# Designing a minibinder against a Sphingomonas rhamnosidase domain protein

Our target is an alpha-L-rhamnosidase C-terminal domain-containing protein from Sphingomonas.

Target sequence: MNSYNHYAFGAVVGFFYRRLAGIAPAAPGFRRIAVRPVWLPAVGRVAARFESPVGLIATATDGDANGLTRLTLTVPANTVVEVELLAREWREGGTPIDAHPDIRAFTRAGDLVRFEVGSGAYEFSILP

Starting binder: MSEEEKIKEFYKKRKELSELIDKLLEAIEEKDIEEAEERLEDILEALENLGDIQDELDVTMYIAYVKILVKLYNALKEYEKFFKEWKAEANQ

In silico complex, binder last:
Amino acid sequence: MNSYNHYAFGAVVGFFYRRLAGIAPAAPGFRRIAVRPVWLPAVGRVAARFESPVGLIATATDGDANGLTRLTLTVPANTVVEVELLAREWREGGTPIDAHPDIRAFTRAGDLVRFEVGSGAYEFSILP
Amino acid sequence: MSEEEKIKEFYKKRKELSELIDKLLEAIEEKDIEEAEERLEDILEALENLGDIQDELDVTMYIAYVKILVKLYNALKEYEKFFKEWKAEANQ
């Protein structure tokens, strides 16, 4: 039986971009979401949306040949997002993430930083 | 699972994905749309399996992970080009 199923291509592309955005449930019940983007310079900017039971999580990435340099993140009410990024001099709205009043559970583990944010809109960048 | 076992599993899954990408490219070269689509189904499963490498990446494993994703990206572009050409011919 012959099958011309372009569906398989779309499924692989969809999964590929979802993996680059790195949005996934972090715990049962959808109250915690993980955001672990992968930056591929050849692909460039990735914008993604994840529909949770309590609202939409939206991300957009930017970067250069040296890695990810910017992540925007929208978090709906009653949701905690766990963010994981390569360890760099990250700021949110000009404030270093390790001294930011709205960023919690900040840790540095080798080449990675991890932290949590609640409801809101965030712009993470390595700019001074 | 031990650190050594996690490293072995990563490279095993990466190798499996890499081999499937090669087979997809061979099918494209041979203009075999059915074989290419079957390989894409296998690639989806292999990509899902590879997604287990999260919490303890070292730099070497991260680089290998990025490289296989780039290889996949390039192969997906080749398939899209092939499919467009194939589809145009089928509609004549």

Every structure and outcome I describe is a computer's prediction of the interface, and none is a laboratory measurement.

## 1. E37L

The way I see it, E37L is a large predicted loss for binding. The glutamate, on the binder's second helix, lies against target Y4 and N5 and hydrogen-bonds to the N5 backbone. With leucine, the binder finds no reliable placement, so there are no new contacts to inspect. My inference is that this spot prefers a polar side chain. We keep the starting design.

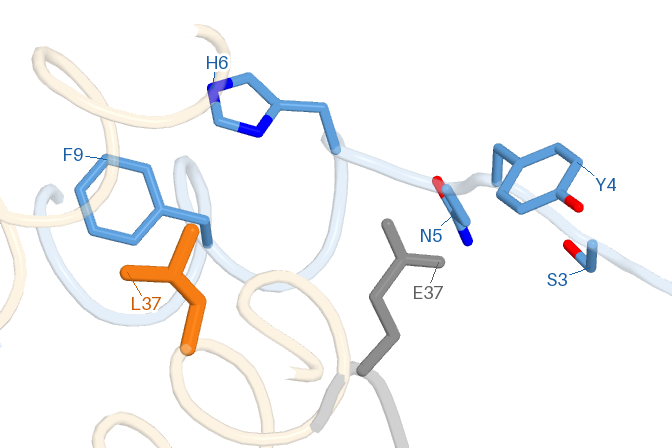
E37L laid onto the earlier pose near target Y4, N5 and H6, with the old side chain gray, the new one orange and target residues blue. Throughout, dashed lines are the polar contacts of just the one model drawn; the text counts only contacts that most of the models share.

## 2. K87E

K87E, applied to this binder, yields predicted binding equivalent to the running best. Neither lysine nor glutamate at this third-helix position makes lasting contact with the target, which probably explains why reversing the charge matters so little. We leave it behind.

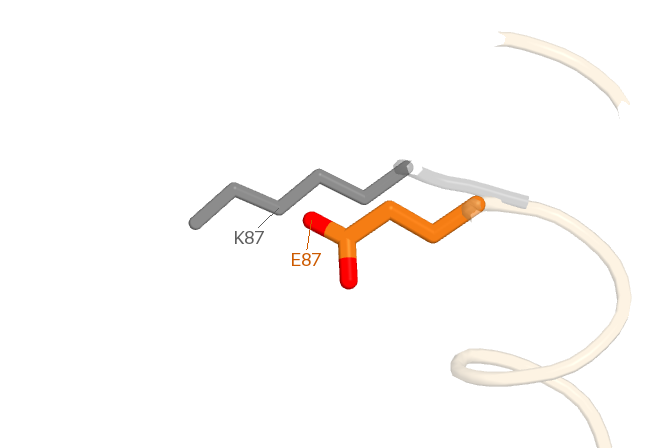
K87E, with no target residue close enough to draw.

## 3. I63R

As for I63R, the mutant is predicted to bind more tightly. Neither side chain, on the third helix, steadily engages the target. Elsewhere, binder V70 meets target L40 and binder L72 meets target F16, while binder E37 eases off target Y4. The effect may be indirect, as the contacts offer no clear explanation. This becomes the running best.

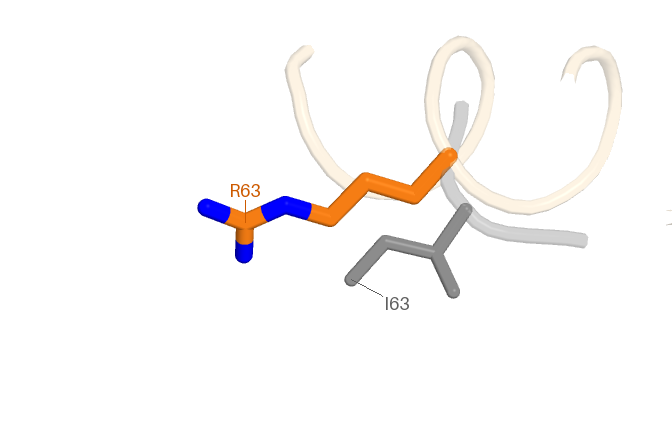
I63R, with no target residue near enough to appear.

## 4. L47F and Y62R

The L47F, Y62R mutant probably binds better, according to the prediction. On the second helix, leucine 47 reaches only target F15, whereas phenylalanine spans F15, F16 and R19. On the third, position 62 trades a contact with target L86 for a salt bridge to D111 and packing against L112.

A ring among aromatics and a positive charge beside an acid both make chemical sense, though I can't divide the credit. We carry both forward, even though binder V66, L69 and V70 lose contact with target L40.

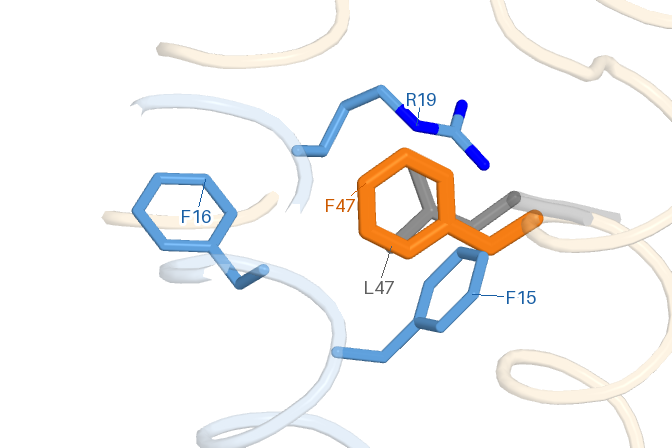
L47F beside target F15, F16 and R19.

## 5. V59T, L76E, E80M and A90D

I read V59T, L76E, E80M and A90D together as a large predicted loss. All lie on the third helix. T59 gains a hydrogen bond to target D111, M80 adds target H6 to the existing F9 contact, and position 90 stays out of the interface.

My suspect is L76E. It puts a charge against target F9, V12 and V13, where leucine had nonpolar contacts with F9 and V12. Burying a carboxylate is costly, however snugly it fits. The running best stands.

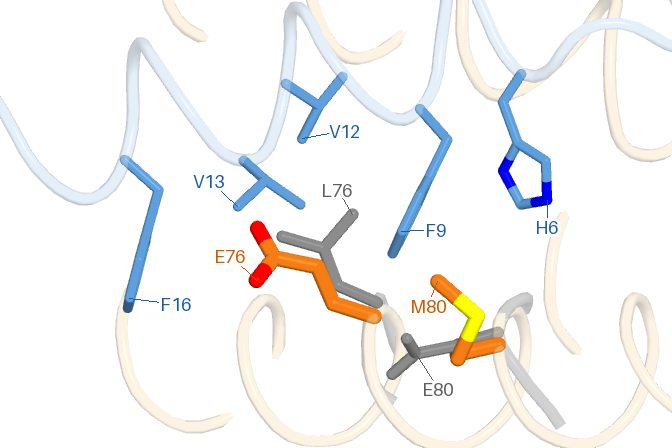
L76E and E80M with target H6, F9, V12, V13 and F16.

## 6. E37F and L40Y

Applied to the running best, E37F and L40Y yield a much looser binder in the prediction. On the second helix, F37 settles against target Y4, which the glutamate only brushed. Binder L40 had rested on target A8 and F9; tyrosine instead contacts A8 and V12 and hydrogen-bonds to the A8 backbone.

The binder shifts, and its L76 loses target F9. The rings may be too bulky for the original fit, and position 37 has again lost its polarity. We keep neither.

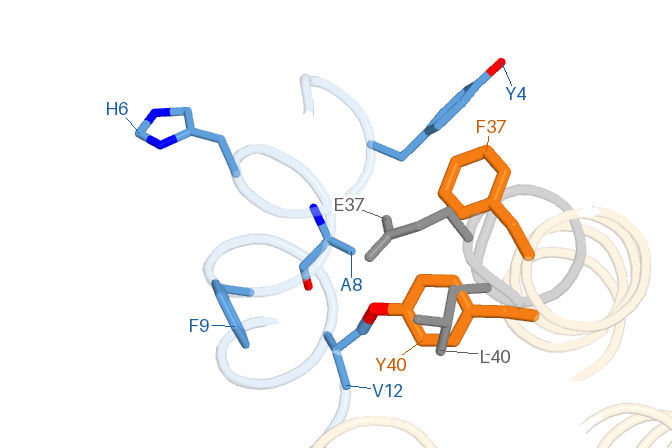
L40Y and E37F near target Y4, H6, A8, F9 and V12.

## 7. L44F, R62A, L69F and Y79F

Regarding L44F, R62A, L69F and Y79F, predicted binding is far weaker. On the second helix, F44 meets the same target residues as leucine: A11, V12 and F15. On the third, A62 gives up target D111 and L112, and F79 keeps F9 but drops H6. F69 spreads from target F16 onto R19, L20, V38 and L40.

So a wider footprint is no guarantee. Crowding or the missing salt bridge could be responsible, and we discard the set.

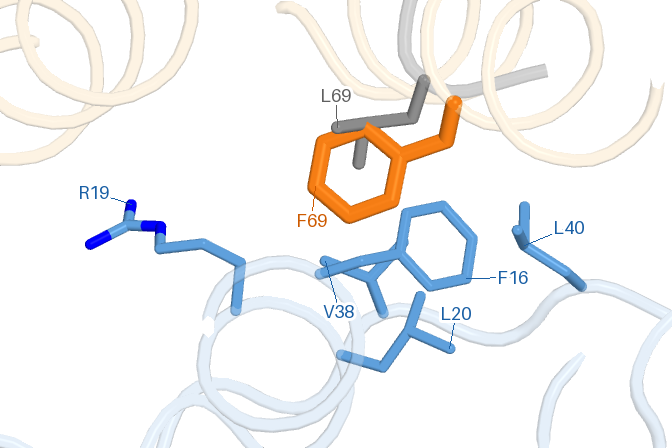
L69F among target F16, R19, L20, V38 and L40.

## 8. Q54E

The Q54E mutant is expected to bind about equally. The glutamine, at the end of the second helix, only skims the target around R36 and V38. Glutamate forms a salt bridge with target R19, but binder G51 loses its backbone hydrogen bond to that same arginine. One interaction may simply replace the other. Glutamine stays.

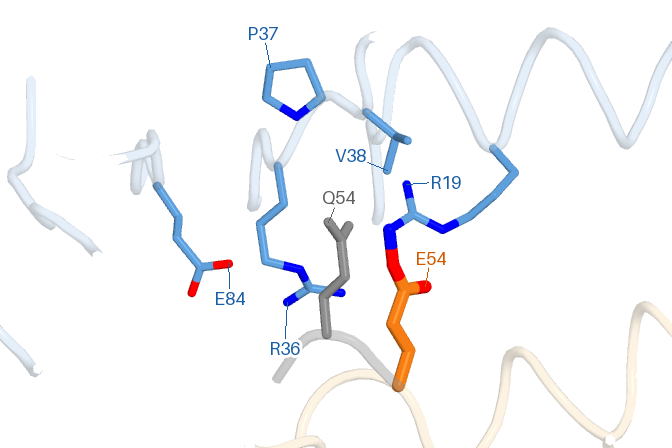
Q54E with target R19, R36, P37, V38 and E84.

## 9. E38M, L44Y, F47L and L72P

To my eye, E38M, L44Y, F47L and L72P add up to a large predicted loss. Position 38 remains away from the target, and Y44 brings more bulk to the same target A11, V12 and F15. Returning to leucine at 47 keeps target F15 but surrenders F16 and R19.

P72 still touches target F16, but proline lacks the backbone hydrogen that a helix needs and may distort the third helix. New salt bridges to target R18 and R19 don't rescue the mutant, and we drop it.

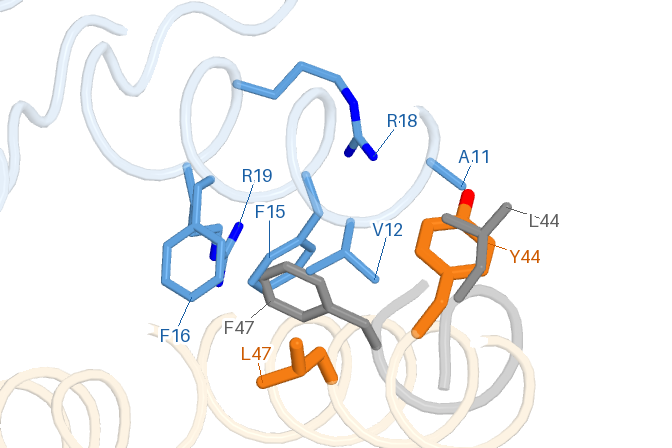
L44Y and F47L near target A11, V12, F15, F16, R18 and R19.

## 10. E37R, L40V, E48P and G51T

E37R, L40V, E48P and G51T, all on the second helix, yield a predicted match for the running best. R37 is as loosely engaged as the glutamate, grazing target N5. V40 preserves the contacts with target A8 and F9, and P48 preserves the one with F15. T51 exchanges glycine's backbone hydrogen bond to target R19 for packing against F15 and R19.

Unless gains are masking losses, position 37 accepts another polar residue and position 40 a smaller aliphatic one. Nothing is carried forward.

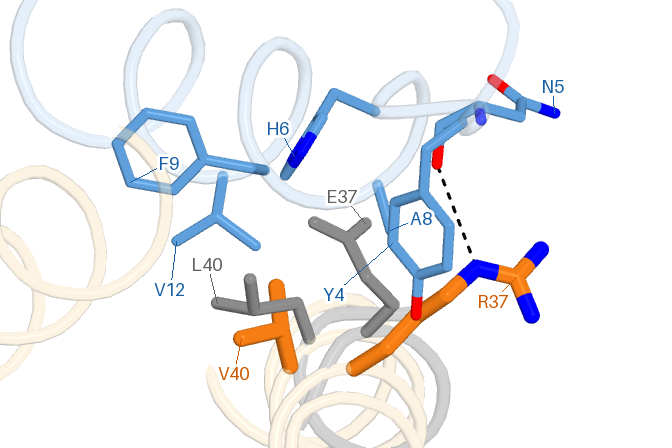
L40V and E37R beside target Y4, N5, H6, A8, F9 and V12.

## 11. F47R

On F47R, the prediction is looser binding. Arginine keeps target F15 but gives up the ring's contacts with F16 and R19, and it brings a positive charge close to target R18. Binder Y65 also loses its hydrogen bond to R19. With just one substitution, the comparison is clean, and I infer that this patch prefers an uncharged ring to a like charge. F47 stays.

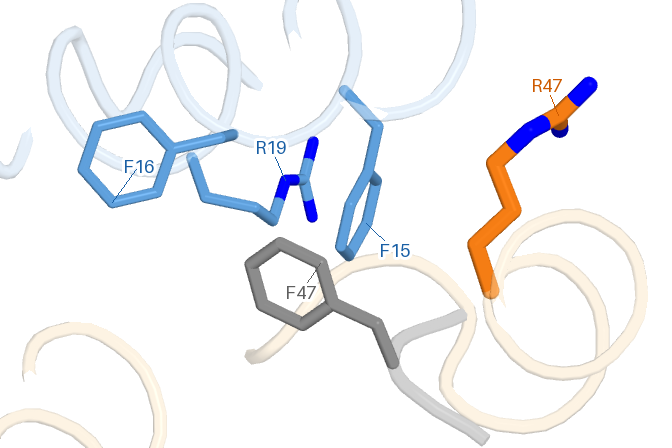
F47R against target F15, F16 and R19.

## 12. G51S, V59A, V70E and F83Y

The mutant with G51S, V59A, V70E and F83Y likely binds better, the prediction says. S51 rests against target F15, replacing glycine's backbone hydrogen bond to R19, and binder Q54 now hydrogen-bonds to that arginine. Binder F47 loses R19, and binder L69 moves from target F16 to target L40.

On the third helix, A59 still only brushes target D111, E70 skims target L40 and P41, and Y83 meets target H6 as phenylalanine did. These modest changes single out no cause. All four join the running best.

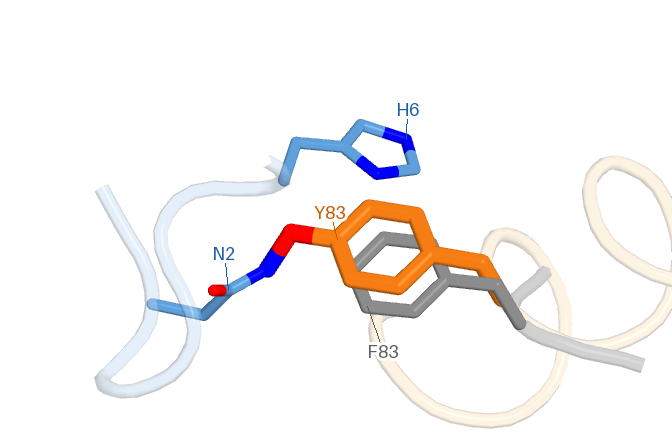
F83Y near target N2 and H6.

## 13. L44F and L72M

As I see it, L44F with L72M is a predicted loss. F44 again contacts just what leucine did, target A11, V12 and F15, while M72 makes only glancing contact with V12 and F16. Nearby, binder L40 loses target A8 and binder I43 loses target V12. That suggests the ring props the second helix away from the surface, though methionine may contribute. We keep both leucines.

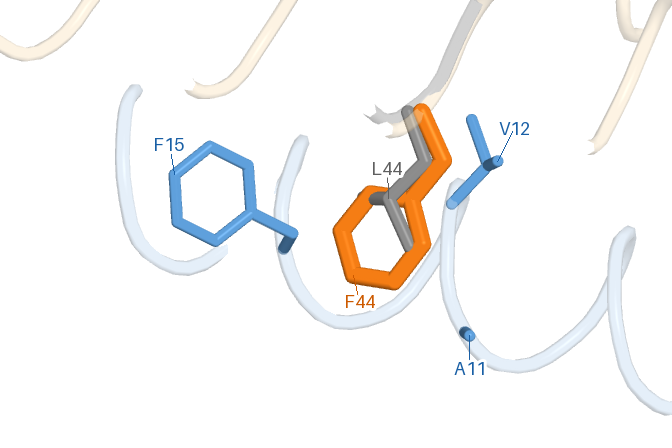
L44F with target A11, V12 and F15.

## 14. L76V and E80P

L76V and E80P, applied together, yield a far looser predicted binder. Leucine 76 sits against target F9 and V12, while the shorter valine hardly reaches F9 and F16. Proline 80 abandons the glutamate's F9 contact and may bend the third helix. The binder shifts, pulling its I33 and E34 off target Y4. I suspect the support around F9 has weakened. The running best is unchanged.

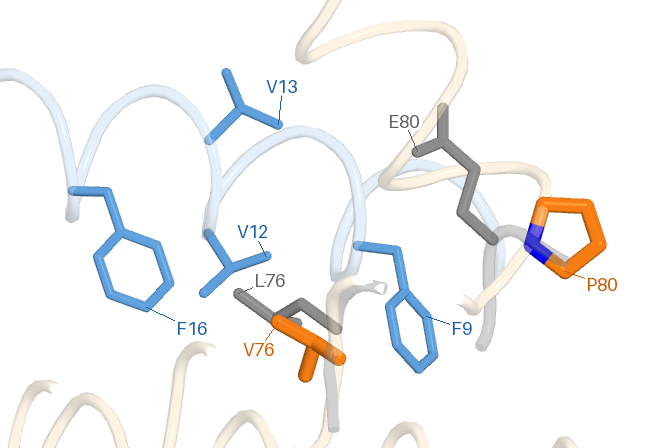
L76V and E80P near target F9, V12, V13 and F16.

## 15. Y79F

As for Y79F, it is predicted to bind just like the running best. Removing the hydroxyl costs the contact with target H6, but the ring stays on F9. The hydroxyl therefore looks dispensable, and this substitution probably wasn't the main problem in mutant 7. We retain tyrosine.

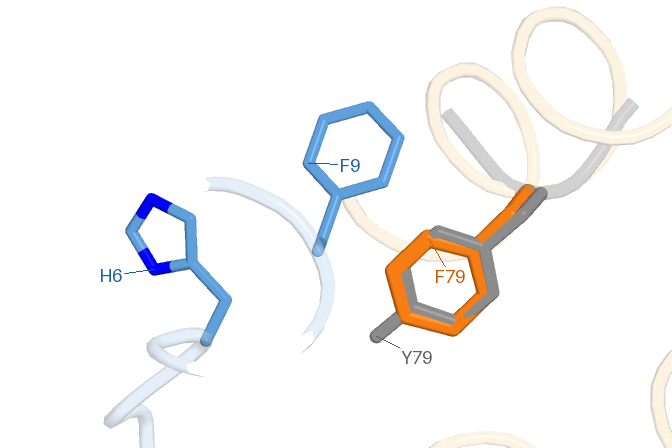
Y79F beside target H6 and F9.

## 16. E3Q, I7L, K15G and R62Y

The E3Q, I7L, K15G, R62Y mutant is expected to bind about equally. The first three substitutions lie on the first helix, clear of the target before and after. Y62 gives up target D111 and L112 and returns to L86. But notice that binder R63 now forms the salt bridge to D111. The neighboring arginine may be compensating. We adopt none of these.

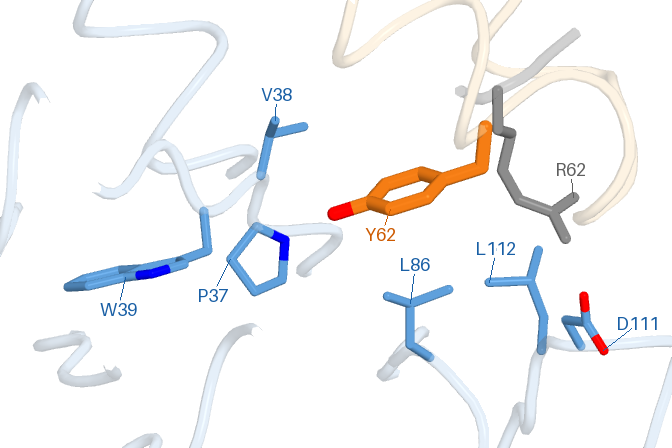
R62Y with target V38, W39, L86, D111 and L112.

## 17. L40Y and W86I

My reading of L40Y with W86I is a large predicted loss. Binder Y40 keeps target A8 and F9, adds V12 and hydrogen-bonds to the F9 backbone, yet binder I43 loses V12. Near the end of the third helix, tryptophan 86 had covered target N2 and Y4, and isoleucine makes no lasting contact. Crowding at one site and lost coverage at the other are both plausible. We keep neither.

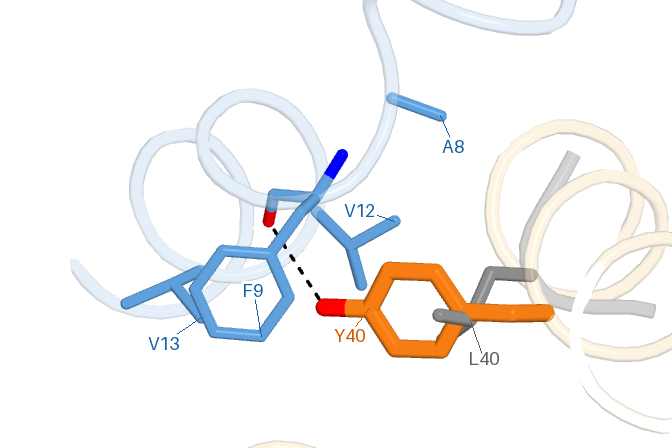
L40Y against target A8, F9, V12 and V13.

## 18. L44F and Y83F

Applied to this binder, L44F and Y83F yield much weaker predicted binding. F44 retains leucine's target partners, A11, V12 and F15, while F83 loses the tyrosine's contact with H6. Binder I33 and E34 leave target Y4, and binder R62 loses its salt bridge to D111. Such distant losses suggest a disturbed fit, for which the recurring ring at 44 is my suspect. The running best stands.

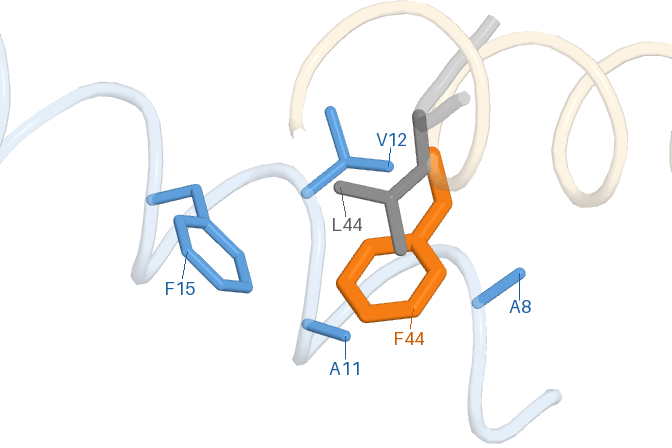
L44F near target A8, A11, V12 and F15.

## 19. F47M, L72Q, L76F and Y79H

Regarding F47M, L72Q, L76F and Y79H, the prediction is far looser binding. M47 keeps target F15 and F16. Q72 presses a polar group against F16, which leucine only grazed, and H79 keeps F9 but loses H6. F76 extends beyond target F9 and V12 to V13 and F16, while binder I43 loses V12. Excess bulk and misplaced polarity could both hurt this nonpolar patch. We discard the set.

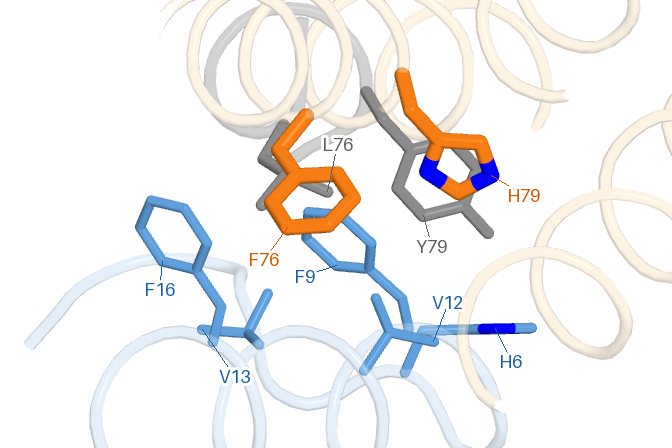
L76F and Y79H with target H6, F9, V12, V13 and F16.

## What this target wants

The best design overall is mutant 12, which carries L47F, G51S, V59A, Y62R, I63R, V70E and F83Y. It is predicted to bind far better than the start, with a confidently modelled interface.

Final binder: MSEEEKIKEFYKKRKELSELIDKLLEAIEEKDIEEAEERLEDILEAFENLSDIQDELDATMRRAYVKILEKLYNALKEYEKFYKEWKAEANQ

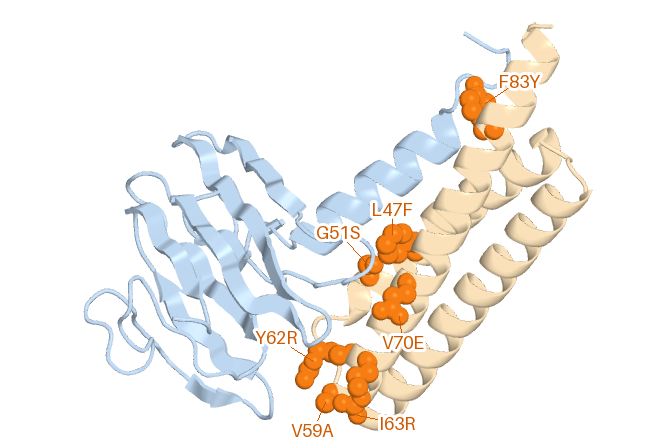
The final complex, with the target pale blue, the binder pale orange and the side chains that differ from the start as orange spheres.

The predictions favor a close nonpolar fit over target A8, F9, A11, V12, F15 and F16, supplied by the binder's second and third helices. Binder positions 40, 44 and 76 suit leucine, with valine apparently tolerated at 40. Position 47 suits phenylalanine and position 79 either tyrosine or phenylalanine. Binder Y73 covers target F16, A42 and V43, although no mutant tests it.

Around that core, the favored design places binder Y83 on target H6 and binder W86 on target N2 and Y4, with a polar residue at 37. Binder Q54 and Y65 hydrogen-bond to target R19, and binder D55 pairs with target R36. An arginine at 62, or possibly 63, complements target D111.

The predictions argue against leucine at binder position 37 and arginine at 47. They also caution against rings at 40, 44 or 76, a charge or shorter side chain at 76, and prolines within the third helix, though those substitutions only ever appear alongside others. Above all, they favor preserving the fit of the whole interface over enlarging any one side chain's reach.